Substitutions in a minibinder against the phage tail assembly chaperone TAC

Target, phage tail assembly chaperone protein (TAC), possibly a single domain of it: MSKTNHGTTYVVVGDDKHELRLTLKAVKGIEARFGGLAPALHEVQKLSLGATAAVIAIGSGMSTKPKDIEALEEQIFDAGLGNVAPEVLPYLLSALNPAGKSDEEVEKEAAAGNE

Starting binder, 76 residues: MMTIDEKADEIRKRILRRSGGNNPEDKMLVAVIKAIFESGYSKASKLNNLRILLEYEEDDDIREDLKELIEFVEKQ

The predicted pose of the binder on its target:
């Protein structure tokens, strides 16, 4: 369900589809909230509802005011944290690898040049 | 010969089997490992992400599983 196109990840929460973009602003926001990208990945991996909500809010550019985070937390809880949190993982991995291309992308570029 | 994807699958299955498949945190760890290998990221990126997982992991059995996977990928 979640699809990543180098830094863009879609996360579904209930009926809402959130577009998480890999931008400098989002990365800095996550780093400020969690103390680093690796800590953020770790907290989501450990099924932190608050971490999952915060990453979605920051990555999608929505409001991170406490009331808005709490509303998102409720939506994630209702949709199932175990269903939502795994969808956030590709986004955090792409943030950890911002300059890297996937092997697939490298192979496709090489194949395109080698008619 | 076993591919890195096949080795990662072996490791994921071992982690789940050890816990009986009912530990939500193990399921999330397995999901992270799966995401790393399904991403298509370079070998160097996969190793870096696996080393991050190892850095934060406190369970001795899982740490050994991650070390085994890292060593396998390094040899490819």
């Amino acid at each position: 369900m979640s699809k990543t196109n180098h830094g863009t990840t879609y996360v579904v929460v209930g009926d809402d589809k959130h577009e998480l973009r890999l931008t400098l602003k989002a990365v800095k926001g996550i780093e400020a909230r969690f103390g680093g990208l690796a800590p953020a990945l770790h907290e989501v991996q450990k099924l932190s509802l608050g971490a999952t909500a915060a990453v979605i809010a920051i990555g999608s550019g929505m409001s991170t005011k406490p009331k808005d985070i709490e509303a998102l937390e409720e939506q994630i809880f209702d949709a199932g944290l175990g269903n939502v949190a795994p969808e956030v993982l590709p986004y955090l991995l792409s943030a950890l690898n911002p300059a890297g291309k996937s092997d697939e992308e490298v192979e496709k570029e090489a194949a395109a040049g080698n008619e | 010969m076993m591919t890195i994807d096949e080795k990662a699958d072996e490791i994921r299955k071992r982690i789940l089997r050890r816990s009986g498949g009912n530990n939500p945190e193990d399921k999330m760890l397995v999901a992270v490992i799966k995401a790393i290998f399904e991403s298509g990221y370079s070998k160097a990126s996969k190793l870096n992400n696996l080393r991050i997982l190892l850095e934060y992991e406190e369970d001795d059995d899982i740490r050994e599983d991650l070390k085994e996977l890292i060593e396998f990928v390094e040899k490819q």

The site on the target is mostly helical, with nonpolar residues such as A38, L89 and L93 lying among polar ones such as H42, Q45, K46 and N97. The binder meets it with E25, M28, V32 and I36 from helix 2, with Y41 from the following loop, and with S45, N49, I52 and Y56 from helix 3. M28 lies against target Q45, L47, A85, P86 and L89, and I52 rests on target A38.

All structures and effects on binding come from a model's calculations, and none is measured. Each variant is built from, and compared with, the best design so far, called the reference. Substitutions always refer to the binder.

Variant 1. Y56F removes the hydroxyl from a helix 3 tyrosine that rests on target H42. Predicted binding is essentially unchanged, and the starting design remains the reference. F56 keeps the H42 contact and also reaches target A38 and P39. The hydroxyl appears dispensable, and the wider contact brings no evident benefit.

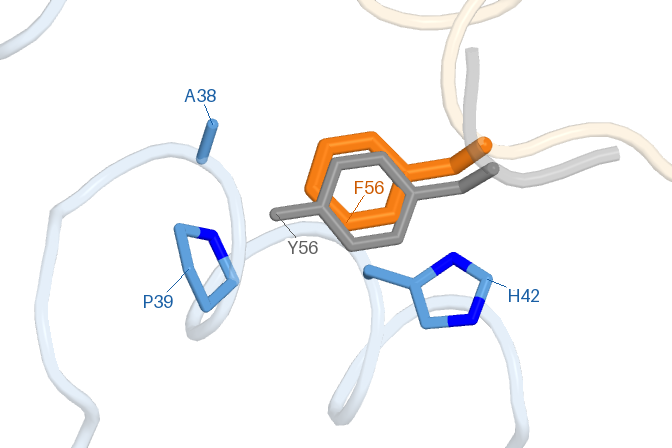
Y56F beside target A38, P39 and H42, with the old side chain in gray, the new one in orange and target residues in blue, as in all the close-ups. These views use one predicted model apiece and draw its polar contacts as dashes; the text counts only contacts that most of the models share.

Variant 2. Y41K/Y56F repeats that substitution and puts a lysine in the loop, where Y41 lies against target L93 and hydrogen-bonds to the backbone of target S94. The pair is level with the reference by the score and is not kept. K41 only grazes target N97, G100, K101 and D103, while F56 sits as in variant 1. Since Y56F alone is neutral, the tyrosine's contacts at position 41 seem expendable in this background.

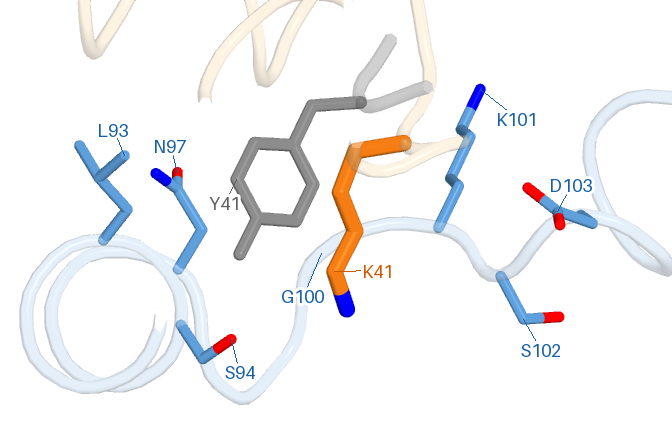
Y41K with target L93, S94, N97 and the stretch from G100 to D103.

Variant 3. L53F enlarges a helix 3 leucine that makes only marginal contact with target Q45. The substitution is predicted to weaken binding greatly and is dropped. F53 does settle against target L41 and Q45, but binder S45 loses its hydrogen bond to target N97. The ring may be too bulky for this space and shift the helix, so that more local contact comes with a poorer overall fit.

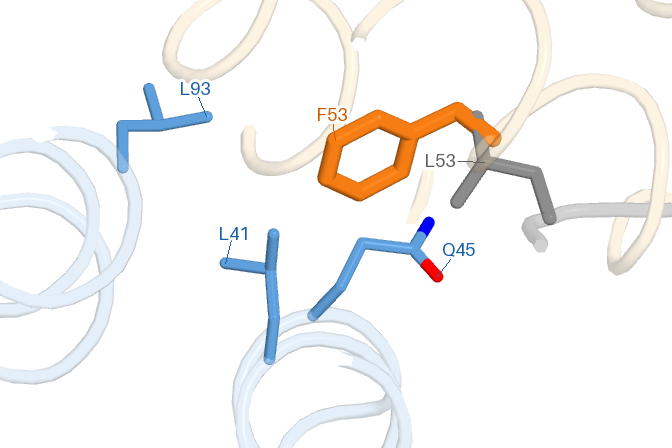
L53F with target L41, Q45 and L93.

Variant 4. L53A shortens the same leucine, at the fringe of target Q45, to a methyl group. This variant is inferior by the score, and the reference stands. A53 has no persistent contact with the target. With variant 3, this suggests that position 53 needs some nonpolar volume, perhaps to support neighbouring side chains, but has little room for a ring.

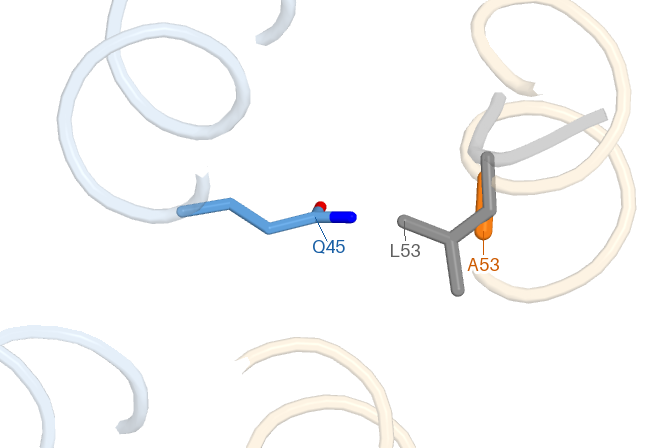
L53A near target Q45.

Variant 5. Y56Q exchanges the ring that lies on target H42 for a flexible amide. The model predicts impaired binding, so Y56 stays. Q56 still touches H42 and forms a hydrogen bond to the backbone of target A38. Elsewhere, binder P24 gains contact with target L47, while binder Y41 loses its hold on target L93 and S94. The binder seems to shift as a whole, and the new hydrogen bond probably cannot replace a flat aromatic surface.

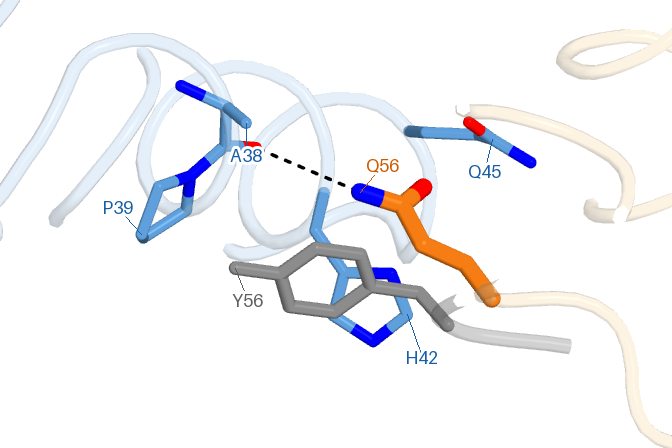
Y56Q with target A38, P39, H42 and Q45.

Variant 6. G40T/Y56W replaces a loop glycine that has no persistent target contact and enlarges the ring on target H42. Together they are predicted to weaken binding, and neither is carried forward. T40 also stays clear of the target, and W56 lies on target P39 and H42. Threonine may strain a loop that needs glycine's flexibility, or the indole may fit poorly, but this variant cannot separate the two.

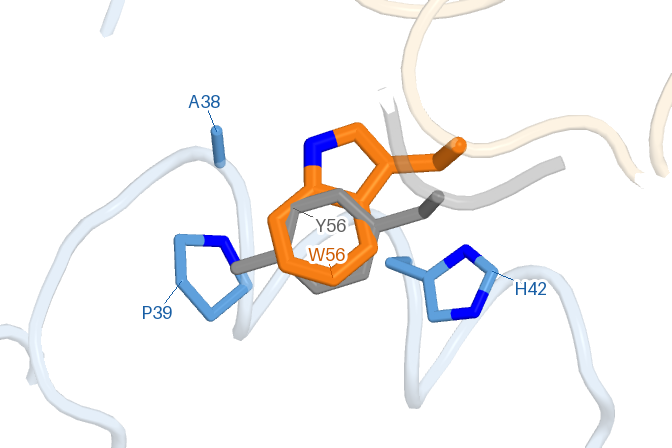
Y56W, from G40T/Y56W, with target A38, P39 and H42.

Variant 7. E25I puts a nonpolar side chain in helix 2 in place of the glutamate that forms a salt bridge with target K46. The score shows no real difference, and the reference is retained. I25 leans on target K46 and L47. Either nonpolar contact makes up for the lost charge pair, or the pair contributes little, as is common for salt bridges open to water.

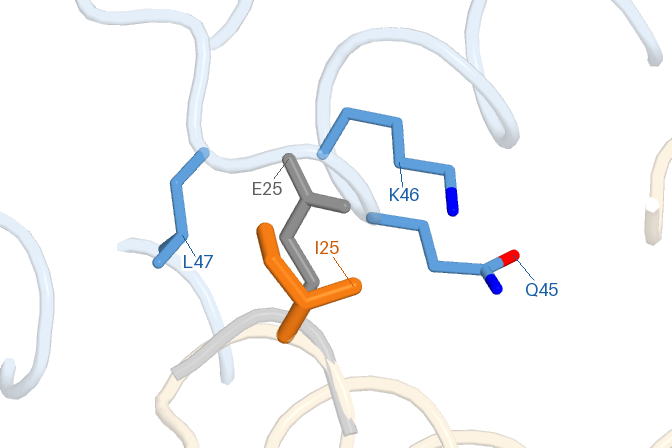
E25I with target Q45, K46 and L47.

Variant 8. I36E/Y41K places charges at two positions that touch target L93, with Y41 also bonded to the backbone of target S94. The variant is far inferior by the score and is discarded. The model cannot place it on the target with confidence, so no new contacts can be assigned. Y41K is tolerated in variant 2, which makes I36E the likelier cause, as a carboxylate would be costly to bury against leucine. It is not tested alone, however.

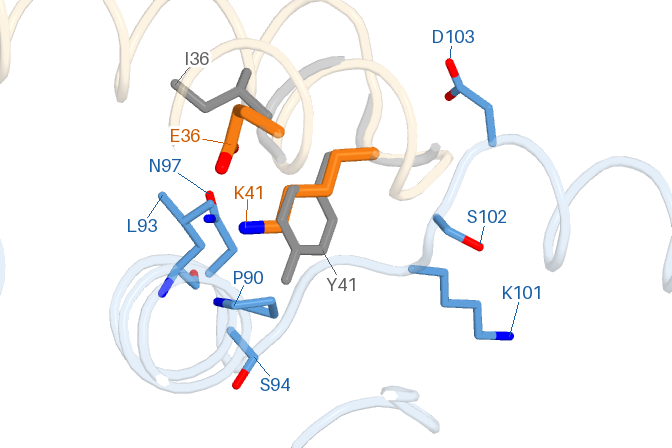
I36E/Y41K superimposed on the reference pose, with target P90, L93, S94, N97 and K101 to D103.

Variant 9. E25D shortens the acidic partner of target K46 by one methylene group. No appreciable change in binding is predicted, and E25 stays. D25 keeps the salt bridge, presumably because the long lysine side chain can adjust to the shorter reach.

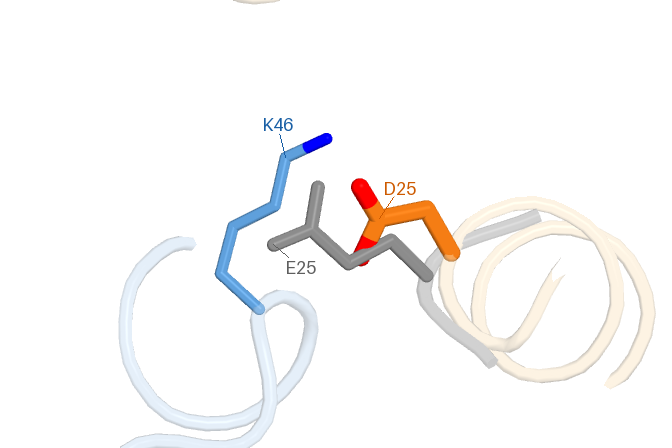
E25D beside target K46.

Variant 10. L53V puts a smaller, beta-branched residue where leucine skims target Q45. It is predicted to strengthen binding and becomes the reference. V53 touches Q45 just as lightly, so the contacts do not explain the gain. With phenylalanine and alanine both inferior to leucine, one reading is that valine supplies enough bulk to support the packing without crowding the interface.

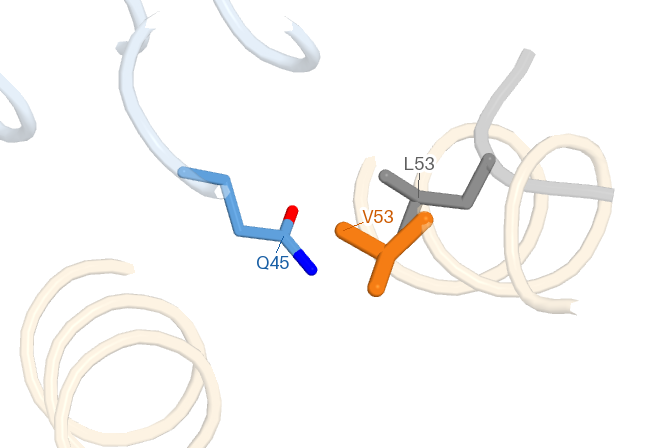
L53V near target Q45.

Variant 11. E25D is now made in the V53 background, where E25 still forms its salt bridge with target K46. Again the result is level by the score, and the substitution is not adopted. This time D25 only brushes K46. Losing the bridge at no evident cost supports the idea that it carries little of the interface.

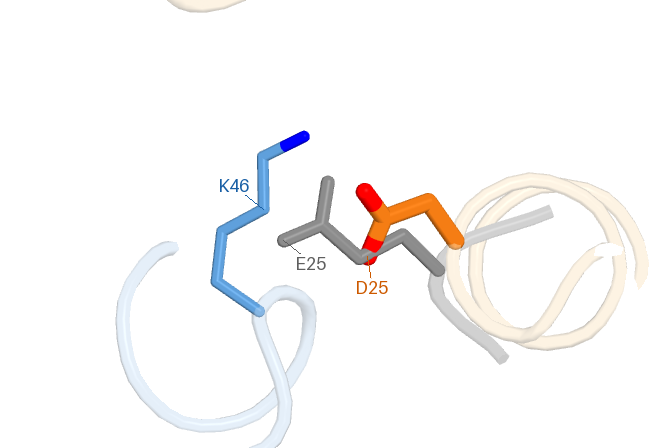
E25D in the V53 background, with target K46.

Variant 12. N49E introduces an acid in helix 3, replacing an asparagine that touches target L93 and hydrogen-bonds to target N97. The variant is superior by the score and takes over as the reference, carrying V53 and E49. E49 keeps the L93 contact but lacks the hydrogen bond, so the contacts offer no direct explanation. The negative charge may suit the surroundings, or glutamate may favor the helix more than asparagine does.

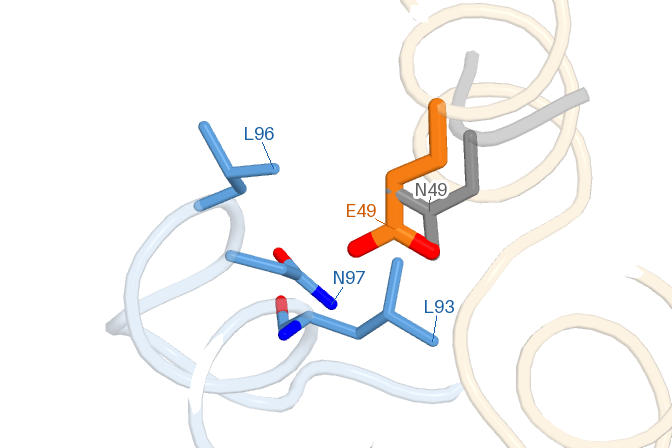
N49E with target L93, L96 and N97.

Variant 13. Y41F removes the hydroxyl from the loop tyrosine, which in the current reference lies along target S94, N97 and G100. Predicted binding holds about steady, and Y41 is kept. F41 contacts target L93, S94 and N97. Binder E25 adds packing against target K46, while binder K43 loses a backbone hydrogen bond to target D103. The ring alone seems adequate here.

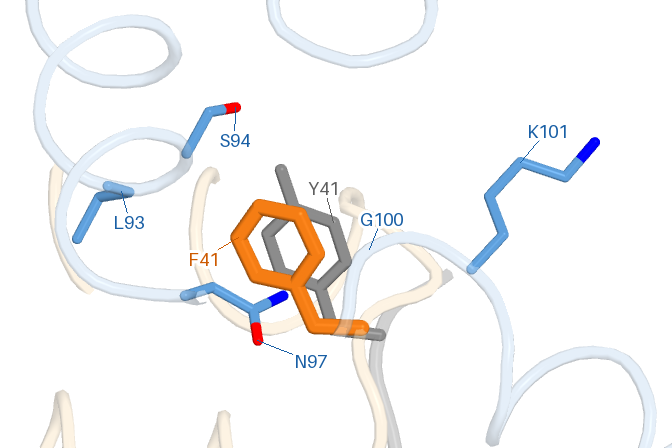
Y41F with target L93, S94, N97, G100 and K101.

Variant 14. E25D/Y41I shortens the salt-bridge partner of target K46 and replaces the ring lying along target S94, N97 and G100. The combination is predicted to impair binding severely and is set aside. D25 is barely within reach of K46, I41 only grazes target N97, G100 and S102, and binder I52 comes away from target A38. E25D is neutral in earlier backgrounds, so suspicion falls on Y41I, although it is not isolated. Since lysine is tolerated in variant 2, the trouble may be isoleucine's branching close to the loop backbone more than the missing ring.

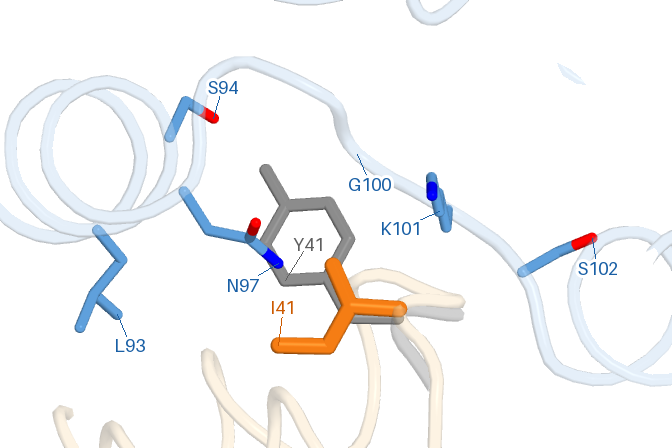
Y41I, from E25D/Y41I, with target L93, S94, N97 and G100 to S102.

Variant 15. V32T swaps a methyl for a hydroxyl on a helix 2 valine that sits against target Q45 and L89. The effect on predicted binding is negligible, and V32 remains. T32 gives up L89 but both touches and hydrogen-bonds to Q45, and binder M28 gains contact with target V44. A polar group is probably acceptable because it keeps valine's shape and finds a partner.

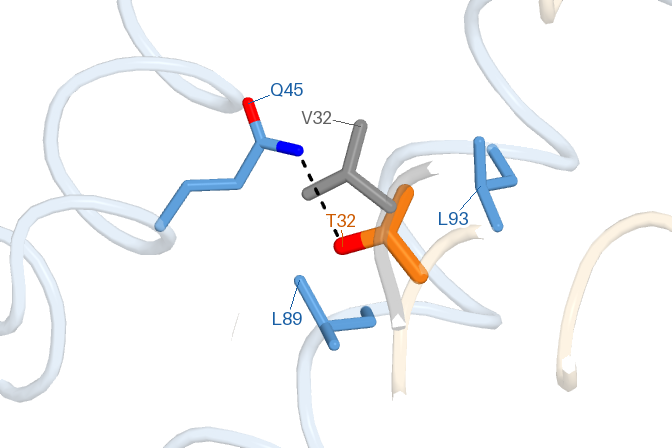
V32T with target Q45, L89 and L93.

Variant 16. Y56Q is made in the V53/E49 background, where Y56 covers target A38, P39 and H42. The model predicts much weaker binding, and the reference is unchanged. No reliable placement on the target emerges. The direction agrees with variant 5, and the larger penalty may reflect the broader surface that the ring now covers.

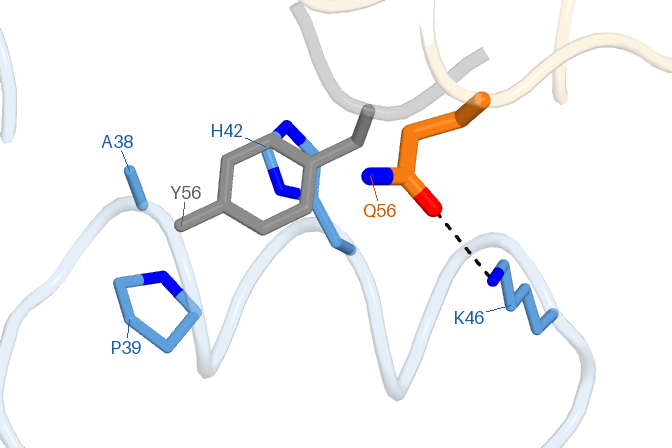
Y56Q in the V53/E49 background, with target A38, P39, H42 and K46.

Variant 17. I36L moves the branch point of the helix 2 side chain that rests on target L93. By the score it is inferior, so I36 is retained. L36 hardly reaches L93. Binder E25, M28 and Y41 gain packing on target K46, V44 and L93, respectively, but binder K43 loses its backbone hydrogen bond to target D103 and binder I52 leaves target L96. The two isomers are equal in size and both nonpolar, so shape is the likely issue.

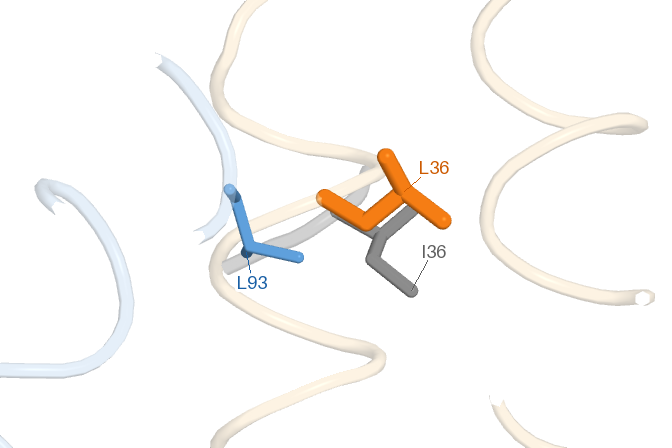
I36L beside target L93.

Variant 18. L29H places an imidazole in helix 2, where leucine has only glancing contact with target Q45. The variant is on a par with the reference by the score and is not taken forward. H29 stays just as peripheral. Binder A35 gains contact with target P90, while binder V32 loses target L89. Position 29 appears to contribute little directly.

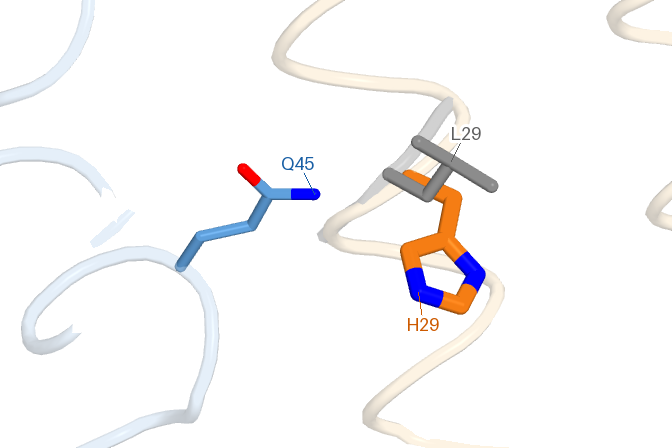
L29H near target Q45.

Variant 19. S45A/E49D changes two helix 3 residues, removing the serine hydroxyl that hydrogen-bonds to target N97 and shortening the acid that touches target L93. The pair is predicted to improve binding and becomes the reference. A45 only brushes N97, but D49 now hydrogen-bonds to it while staying against L93, and binder Y41 regains contact with L93. Aspartate may combine the charge of glutamate with the reach of the original asparagine, and alanine may stabilize the helix. Neither substitution is tested alone, so the credit belongs to the pair.

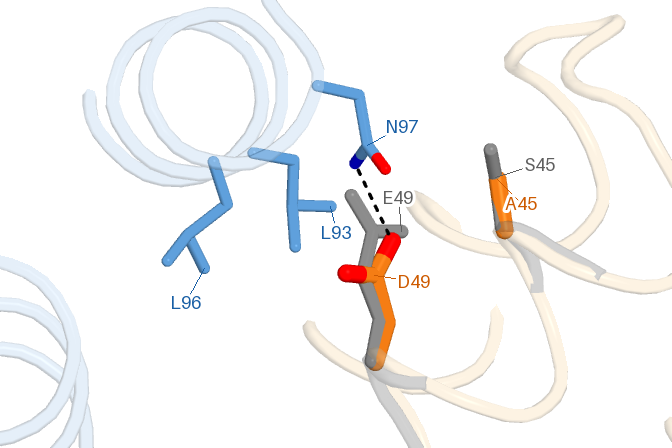
S45A/E49D with target L93, L96 and N97.

The best design overall is variant 19, which carries S45A/N49D/L53V relative to the start. It is far superior to the starting design by the score, and its interface is modelled with confidence.

Final binder: MMTIDEKADEIRKRILRRSGGNNPEDKMLVAVIKAIFESGYSKAAKLNDLRIVLEYEEDDDIREDLKELIEFVEKQ

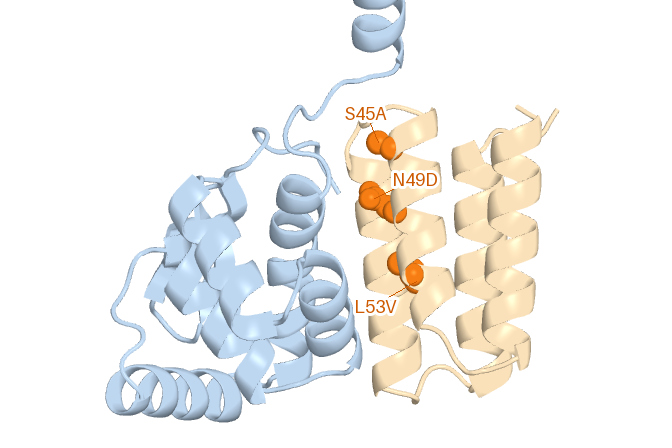
The whole final complex, with the target in pale blue, the binder in pale orange and the side chains that differ from the start as orange spheres.

For this target, the predictions favor a largely nonpolar interface with polar contacts along its edge. In helix 2, binder M28 and V32 cover the patch around target Q45 and L89, and I36 meets target L93. In helix 3, I52 spans target A38 and L96, and Y56 covers target A38, P39 and H42. Binder Y41 lies among target H6, L93, N97 and G100 and bonds to the backbone of S94, while the backbones of binder S42 and K43 hydrogen-bond to target K101 and D103. Binder E25 and E57 both form salt bridges with target K46. M28, S42, K43, I52 and E57 are never substituted, so their roles rest on the modelled structure alone.

The preferred side chains are isoleucine at binder position 36, tyrosine or phenylalanine at 41 and 56, and a compact valine at 53. An acid is favored at 49, best of all as aspartate bonded to target N97 and accompanied by alanine at 45. Positions 25 and 29 accept the replacements tried, and 32 accepts threonine. The predictions argue against phenylalanine or alanine at 53, glutamine at 56 and leucine at 36. They also disfavor G40T/Y56W and, from paired substitutions only, probably an acid at 36 and isoleucine at 41. Added contacts or hydrogen bonds do not by themselves improve predicted binding here, and a side chain's size and shape often seem to matter more.